Q: What surface of the target, a thioredoxin from Fungi incertae sedis, does this nanobody cover?

Target sequence: MVKVLSTKKEWDELYDSGAKIAVDFFAEWCGPCKFISPYFAELSEKYPDITFVKIDVDSDELGPVAEELGISAMPTFKVFHKKKQVSELVGASKDKLKDLVDSLHSHE

Starting nanobody: DVQLVESGGGLVQAGGSLRVSCAASGRIDDSFIIGWFRQAPGKEREFVAAIIWLDDSTYYADSVKGRFTISRDSAKNTVYLQMNSLKPEDTAVYYCAARLETLTGRPSDPSAYTYWGQGTQVTVSS

Predicted starting complex, target first:
């Protein structure tokens, strides 16, 4: 089960931990977001070294974070490690999402 | 290169019903959201309803919930707004608009919409 972050404090604490993080930026009305979400959750079960979270771009607290990170299309996936963005994917490609997650998993 | 043409506006008494239509031409496909907005004299344009082309999910402004129904006929490339239990405050020019589903911005946000029709007048007399 992938947690949907609700507060900026949750995001800041996770980001500041330096963990390997995969983020699904979504909106509840976005069809391609709904299509890819189960696969993102499936990946979360296969990579215990990565923290998988979701951010609703329409969230009052986290919408501004998404905007600051440059999210203008959905779904967008961003991967972070050691307090920096490692890579990103725009769009609902399962193959490319798997590749994105694999690259984070192997990131040193 | 998407064109939208509204029709079906007119004068109706309070409590009555009216259906407006939005005929789309050009390249409408499953990637689009179609919305209805309205603008009364001296007021800003406000959201009425939206439909997601892919799965027929619908969204409504609170002021019209239970009274208005948005629907589509994909064979005719047309979106409808059935307006029941009309009130004088529903008087406005009704605009059809289209946008891509994958852009940020809620279906209710007019700034997220790229293509706009010319509008059709709906007048509800008391």
């Amino acid at each position: 089960m992938v947690k949907v972050l609700s507060t900026k404090k949750e995001w800041d604490e996770l980001y500041d931990s330096g963990a390997k993080i995969a983020v699904d930026f979504f909106a509840e009305w976005c069809g391609p977001c709904k299509f890819i979400s189960p696969y993102f959750a499936e990946l979360s079960e296969k990579y215990p070294d990565i923290t998988f979270v979701k951010i609703d771009v329409d969230s009052d607290e986290l919408g501004p974070v998404a905007e600051e990170l440059g999210i203008s299309a959905m779904p967008t996936f961003k991967v972070f490690h050691k307090k920096k963005q490692v890579s990103e994917l725009v769009g609902a490609s399962k193959d490319k999402l798997k590749d994105l997650v694999d690259s984070l998993h192997s990131h040193e | 290169d998407v064109q939208l043409v509204e029709s079906g506006g007119g004068l109706v008494q309070a409590g009555g019903s009216l259906r407006v239509s939005c005929a789309a031409s050009g390249r409408i496909d499953d990637s689009f959201i179609i919305g209805w907005f309205r603008q009364a004299p001296g007021k800003e344009r406000e959201f009425v309803a939206a439909i997601i082309w892919l799965d027929d999910s619908t969204y409504y402004a609170d002021s019209v919930k239970g009274r208005f129904t948005i629907s589509r006929d994909s064979a005719k490339n047309t979106v409808y707004l059935q307006m029941n239990s009309l009130k004088p405050e529903d008087t406005a020019v009704y605009y059809c608009a289209a946008r891509l589903e994958t852009l940020t911005g809620r279906p209710s946000d007019p700034s997220a919409y790229t293509y706009w029709g010319q509008g059709t007048q709906v007048t509800v007399s008391s």

A: It covers the active-site region, from the target's W29 and C30 into the helix bearing G31 and P32, plus loops carrying D58 and I71 to M74. The binder's I33, I52, Y59, R99 and P107 surround W29, while CDR3 hydrogen-bonds to the target backbone. Numbering is sequential along each chain, not by an antibody scheme. Every structure, gain, loss and tie here is computed rather than measured.

Q: Is the binder mutant L54F/E101D predicted to be better, worse or tied with the start?

A: Better. In CDR2, L54 has no lasting contact, whereas F54 lies against the target's G31 and K34. In CDR3, the shorter D101 keeps the hydrogen bond to G31's backbone and trades contact with P32 for C30. A broad ring and a compact acid plausibly suit this helix end, though their effects are not separated. This becomes the current lead.

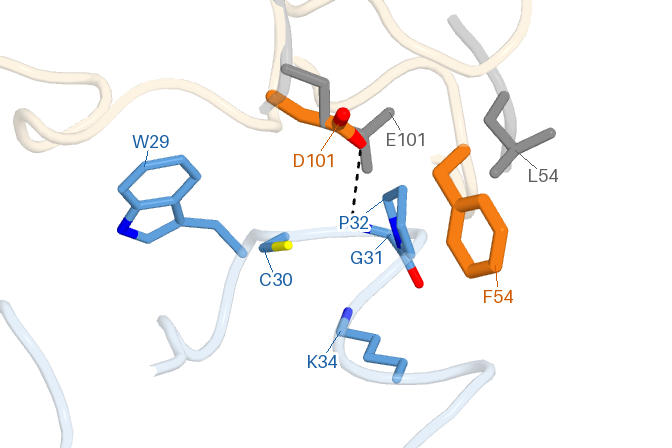
E101D and L54F near target W29, C30, G31, P32 and K34, with old side chains gray, new ones orange and target residues blue. Only one of the repeated predictions is pictured each time, with dashes for its possible hydrogen bonds; the discussion ignores those that don't recur across predictions.

Q: Does D101E/R106N enhance predicted binding?

A: No, it reduces it sharply, and the binder cannot be placed reliably. E101 works in the starting complex, so suspicion falls on the CDR3 substitution R106N. Asparagine lacks the reach and charge of arginine, which hydrogen-bonds to the backbone of target D58.

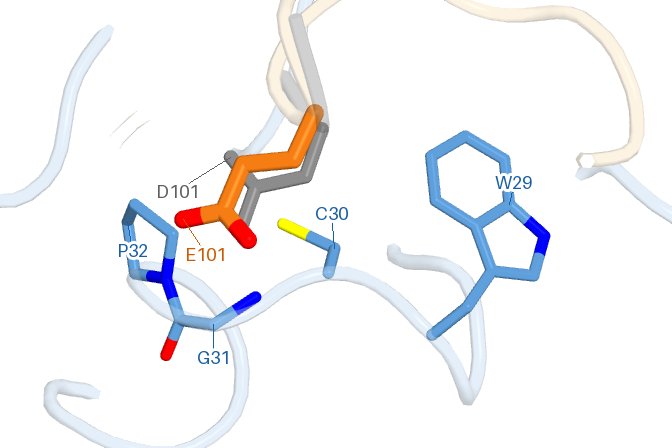
D101E beside target W29, C30, G31 and P32.

Q: Does S57D/D101M outperform the current lead in predicted binding?

A: No, it underperforms. Binder position 57 only grazes target K34 either way. M101 touches the target's C30, G31 and P32, but its side chain loses the hydrogen bond. The binder's F54 also leaves K34, and its T102 leaves P32. Greasy contact may be a poor exchange for that polar anchor.

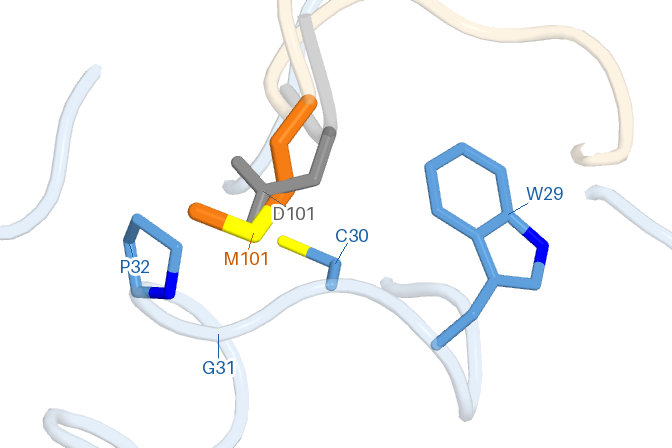
D101M beside target W29, C30, G31 and P32.

Q: Is T104F/P107Q likely to harm binding?

A: Yes, it is predicted to be very harmful, with no dependable binding arrangement. In the lead, T104 nestles against target I71, S72 and M74, bonding backbone to backbone with S72, and P107 rests on target W29. Phenylalanine may crowd that loop, while glutamine gives up proline's rigidity.

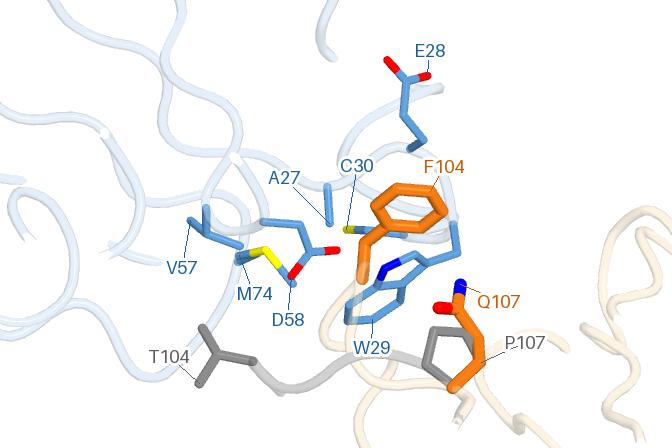
T104F and P107Q laid onto the earlier design's pose, near target W29, V57, D58 and M74.

Q: I'm curious whether F54I/Y59T is expected to hold the target more firmly.

A: No, far less firmly. I54 only brushes target G31, T59 loses tyrosine's contact with target W29, and the binder's D101 slips off C30. Both new side chains are shorter and branched, and probably cover less of the target than the rings do.

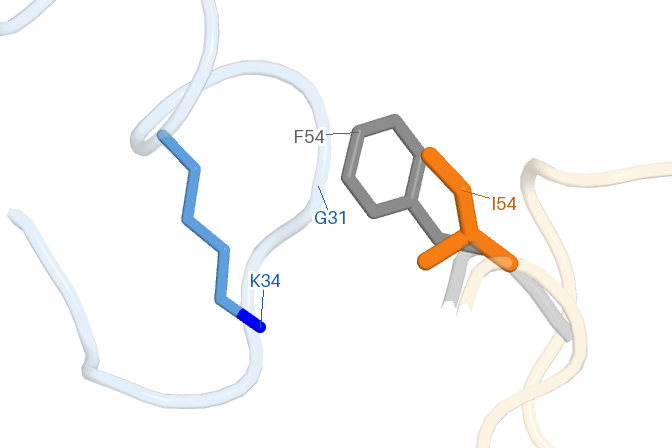
F54I beside target G31 and K34.

Q: How does D101W/P107H rank in the predictions: better, worse or tied?

A: Far worse, and its position on the target is uncertain. Tryptophan puts a bulky ring where aspartate bonds to target G31, and histidine replaces the compact proline against W29. Either could disturb the fit of CDR3.

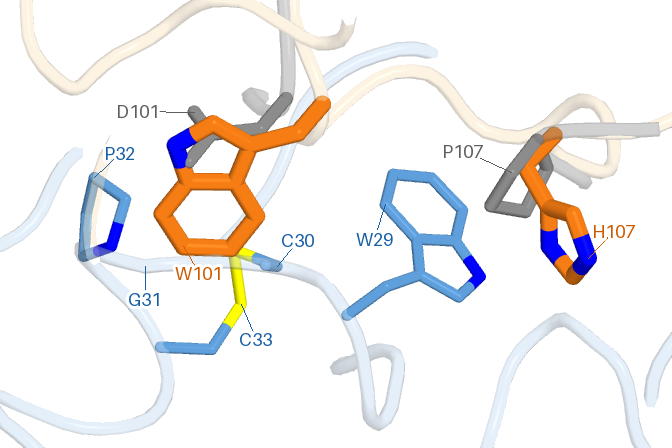
D101W and P107H laid onto the earlier design's pose, near target W29, C30, G31, P32 and C33.

Q: Does F54L/P107I improve modelled binding?

A: No, it weakens it greatly, leaving no trustworthy complex. The binder gives up the ring against target G31 and K34 and the proline against W29. The starting design docks with L54, so that reversal alone seems an insufficient explanation.

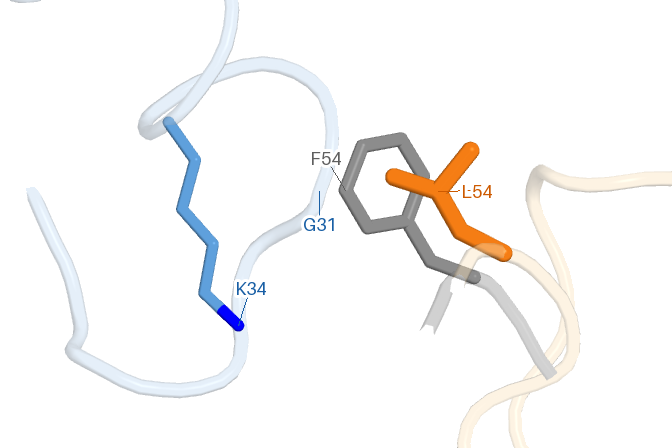
F54L beside target G31 and K34.

Q: Is R99K/T102S predicted to beat the current lead?

A: Yes, it outperforms it. K99 has only a glancing contact with target W29, where arginine lies against it. S102 loses threonine's contact with target P32 but keeps the backbone hydrogen bond to M74, and the binder's L103 now rests on target A73. Trimmer side chains may let CDR3 settle against this loop. Both substitutions carry forward.

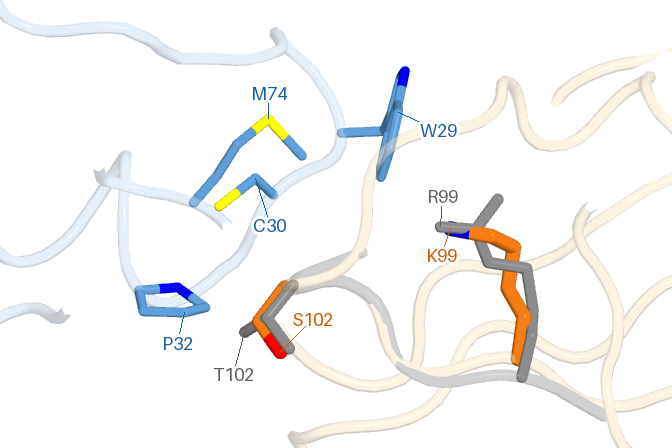
T102S and R99K near target W29, C30, P32 and M74.

Q: Is Y59N/D101H likely to be harmful?

A: Yes, severely so in the prediction. N59 has no sustained contact with target W29. H101 touches target P32 but loses aspartate's C30 contact and G31 hydrogen bond, and the binder's F54 leaves K34. The grip on the helix end appears to loosen.

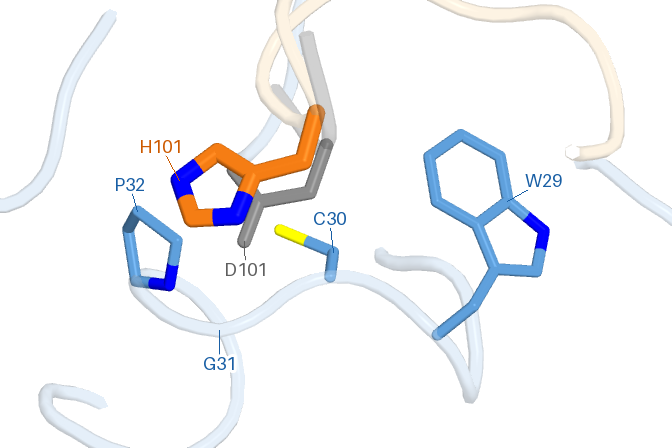
D101H beside target W29, C30, G31 and P32.

Q: Would I33A/T104D leave the target more firmly bound in the model?

A: No, much less firmly, and no convincing placement emerges. Alanine removes most of the CDR1 side chain that meets target W29. Aspartate puts a charge where T104 fits against the target's hydrophobic I71 and M74 and bonds to S72's backbone. Either could be costly.

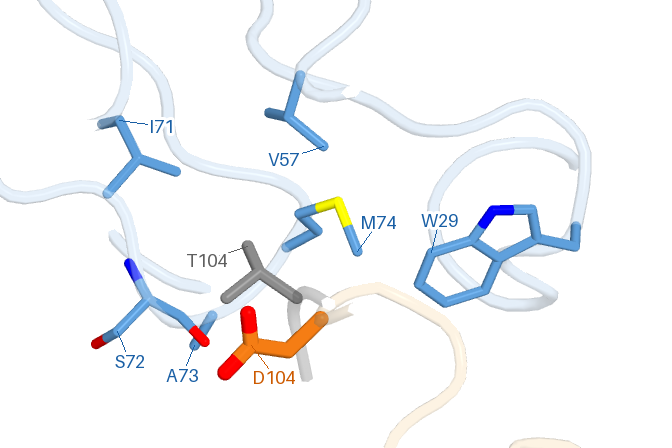
T104D laid onto the earlier design's pose, near target V57, I71, S72, A73 and M74.

Q: Which predicted label fits Y59N/L103N: better, worse or tie?

A: Worse. N59 again loses target W29, and N103 merely skims the target's W29, S72, A73 and M74. Leucine's nonpolar side chain probably suits the methyl group of A73 better than an amide does, though Y59N could also explain the drop.

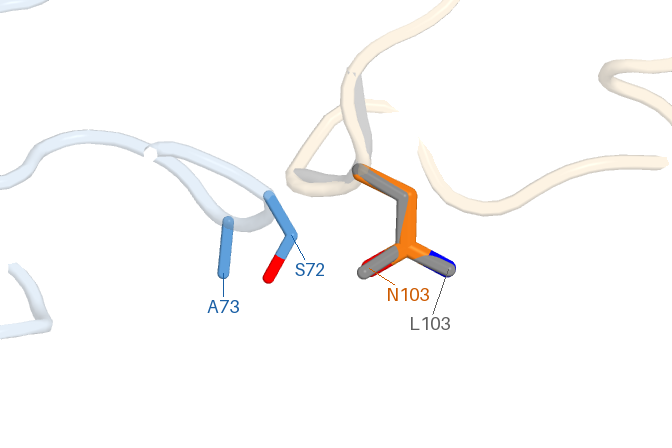
L103N beside target S72 and A73.

Q: Does S102Y/P107W strengthen binding, as computed?

A: No, it reduces it drastically, with no well-defined complex. S102 sits close enough to bond with the backbone of target M74, and P107 lies directly against W29. There may be no room for large aromatic rings at such close quarters.

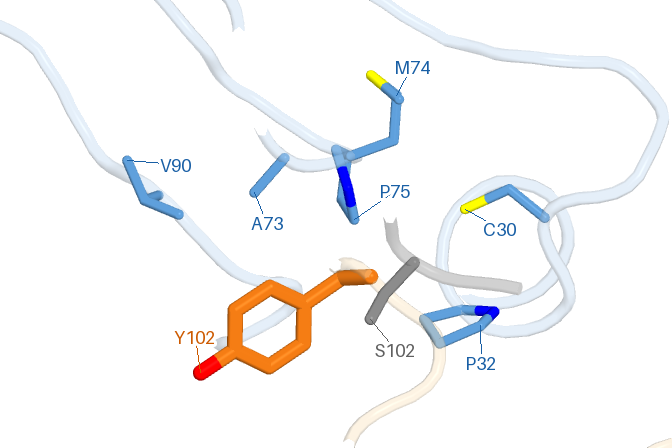
S102Y near target C30, P32, A73, M74 and P75.

Q: Is L103R/R106Y expected to outperform the current lead?

A: No, it underperforms. R103 swaps leucine's snug contact with target A73 for faint ones nearby. Y106 touches the target's W29 and D58, but loses the backbone hydrogen bond and the salt bridge that R106 makes with D58 in this lead. The binder's Y59 also leaves W29. The positive charge seems better placed facing the acid.

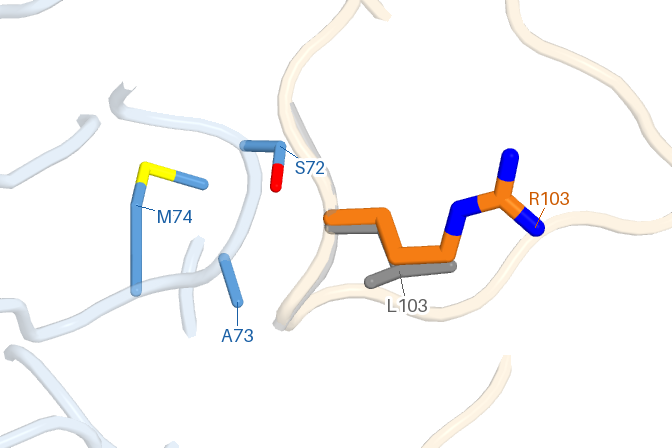
L103R beside target S72, A73 and M74.

Q: Is D55F/D101L likely to hurt binding?

A: Yes, the predicted harm is large, and the docking is unreliable. The lead's D55, in CDR2, forms a salt bridge with target K34, and D101 bonds to G31. Hydrophobic side chains can supply neither interaction.

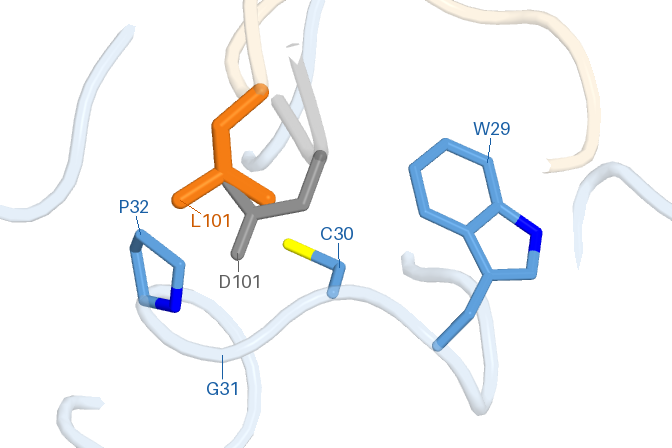
D101L beside target W29, C30, G31 and P32.

Q: I wonder whether F54N/P107I gives a firmer predicted hold.

A: No, a less firm one. N54 scarcely reaches target G31, and the binder's Y59 loses W29, despite new contacts from binder T104 to target V57 and binder R106 to target D60. The missing ring at 54 is a plausible cause. I107 still rests on W29, so isoleucine can fit, and the contacts do not explain why F54L/P107I fares so poorly.

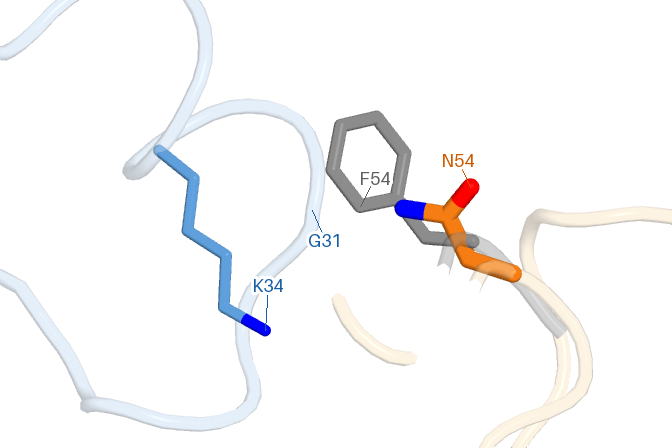
F54N beside target G31 and K34.

Q: Does I52L/Y59F come out better, worse or tied in the prediction?

A: About tied. Both CDR2 positions stay against target W29, and the binder's S57 gains a hydrogen bond to target K34. Similar hydrophobic shapes appear acceptable, and tyrosine's hydroxyl seems dispensable. Neither substitution is kept.

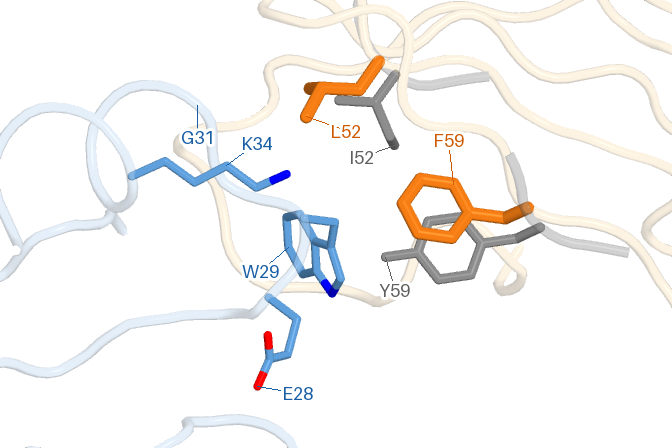
I52L and Y59F near target E28, W29, G31 and K34.

Q: Does D101V/G105M enhance predicted binding?

A: No, it lowers it steeply, and the binder finds no clear seat. Valine cannot make aspartate's hydrogen bond to target G31. G105 lightly touches target W29, and methionine there may add unwanted bulk or restrict the bend of CDR3.

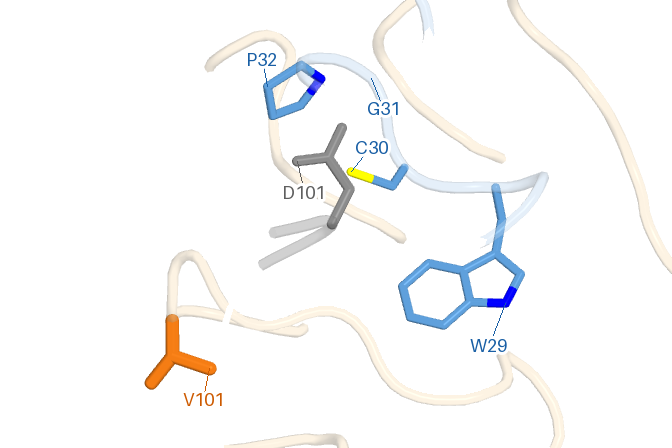
D101V laid onto the earlier design's pose, near target W29, C30, G31 and P32.

Q: Does W53L/Y59Q outdo the current lead in modelled binding?

A: Yes, it outperforms it, and both substitutions are kept. Binder position 53 has no persistent target contact before or after, and Q59 only brushes target W29, so the contacts do not explain the gain. Evidently a ring at 59 is not required, which cautions against blaming the losses with T59 or N59 simply on its absence.

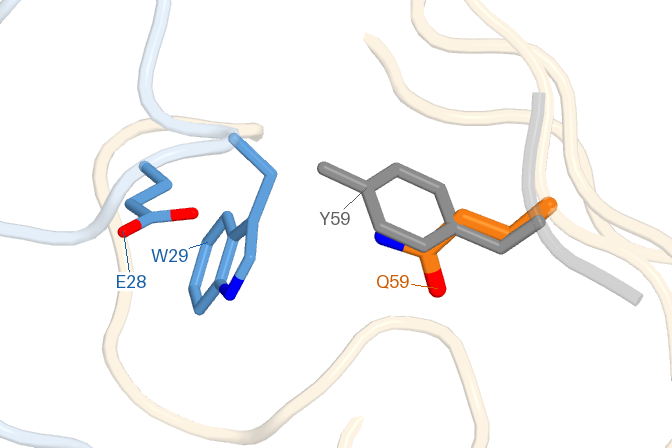
Y59Q beside target E28 and W29.

Q: Is I33Y/F54Y likely to be harmful to binding?

A: Yes, it is predicted to be highly harmful, with no credible arrangement on the target. Tyrosine may be too large for I33's place against target W29, and at 54 it adds a hydroxyl near target G31 and K34. Which matters more is unresolved.

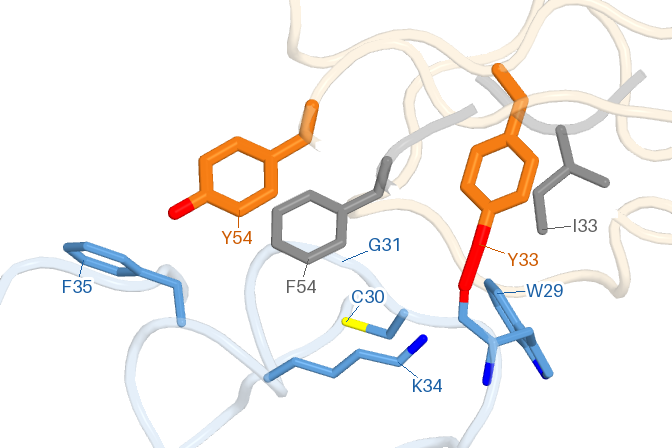
F54Y and I33Y near target W29, C30, G31, K34 and F35.

Q: Which design is best overall?

A: The one carrying W53L/L54F/Y59Q/R99K/E101D/T102S. It is predicted to bind far better than the start, with a confidently modelled interface.

Its sequence is: DVQLVESGGGLVQAGGSLRVSCAASGRIDDSFIIGWFRQAPGKEREFVAAIILFDDSTQYADSVKGRFTISRDSAKNTVYLQMNSLKPEDTAVYYCAAKLDSLTGRPSDPSAYTYWGQGTQVTVSS

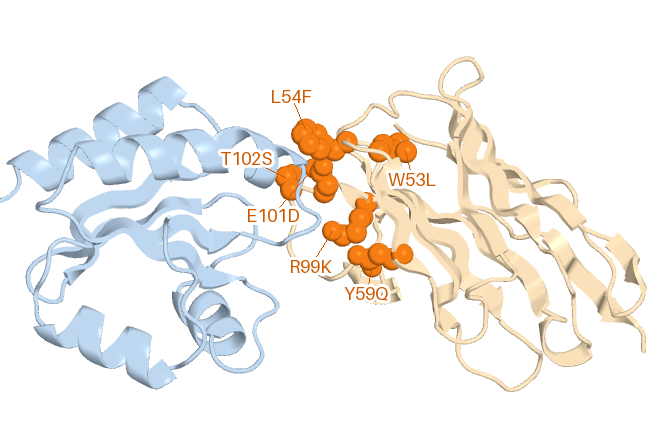
The whole final complex, with the target pale blue, the binder pale orange and side chains that differ from the start as orange spheres.

Q: What does this target want from a binder?

A: The predictions favor compact hydrophobic side chains around target W29: I33, I52 or a similar leucine, and P107. At the helix end, they favor F54 against target G31 and K34, D55 pairing with K34, and D101 bonding to G31's backbone. Along the target's I71 to M74 loop, they favor small S102 and T104, whose backbones make the hydrogen bonds, with nonpolar L103 on A73. R106 supplies a positive charge for target D58.

Because the substitutions come in pairs, these individual preferences are inferences. The changes to avoid appear to be large rings at binder positions 33, 102, 104 and 107, hydrophobic or bulky replacements for D101, polar residues at 103, a charge at 104, and loss of the phenylalanine at 54 or the charges at 55 and 106.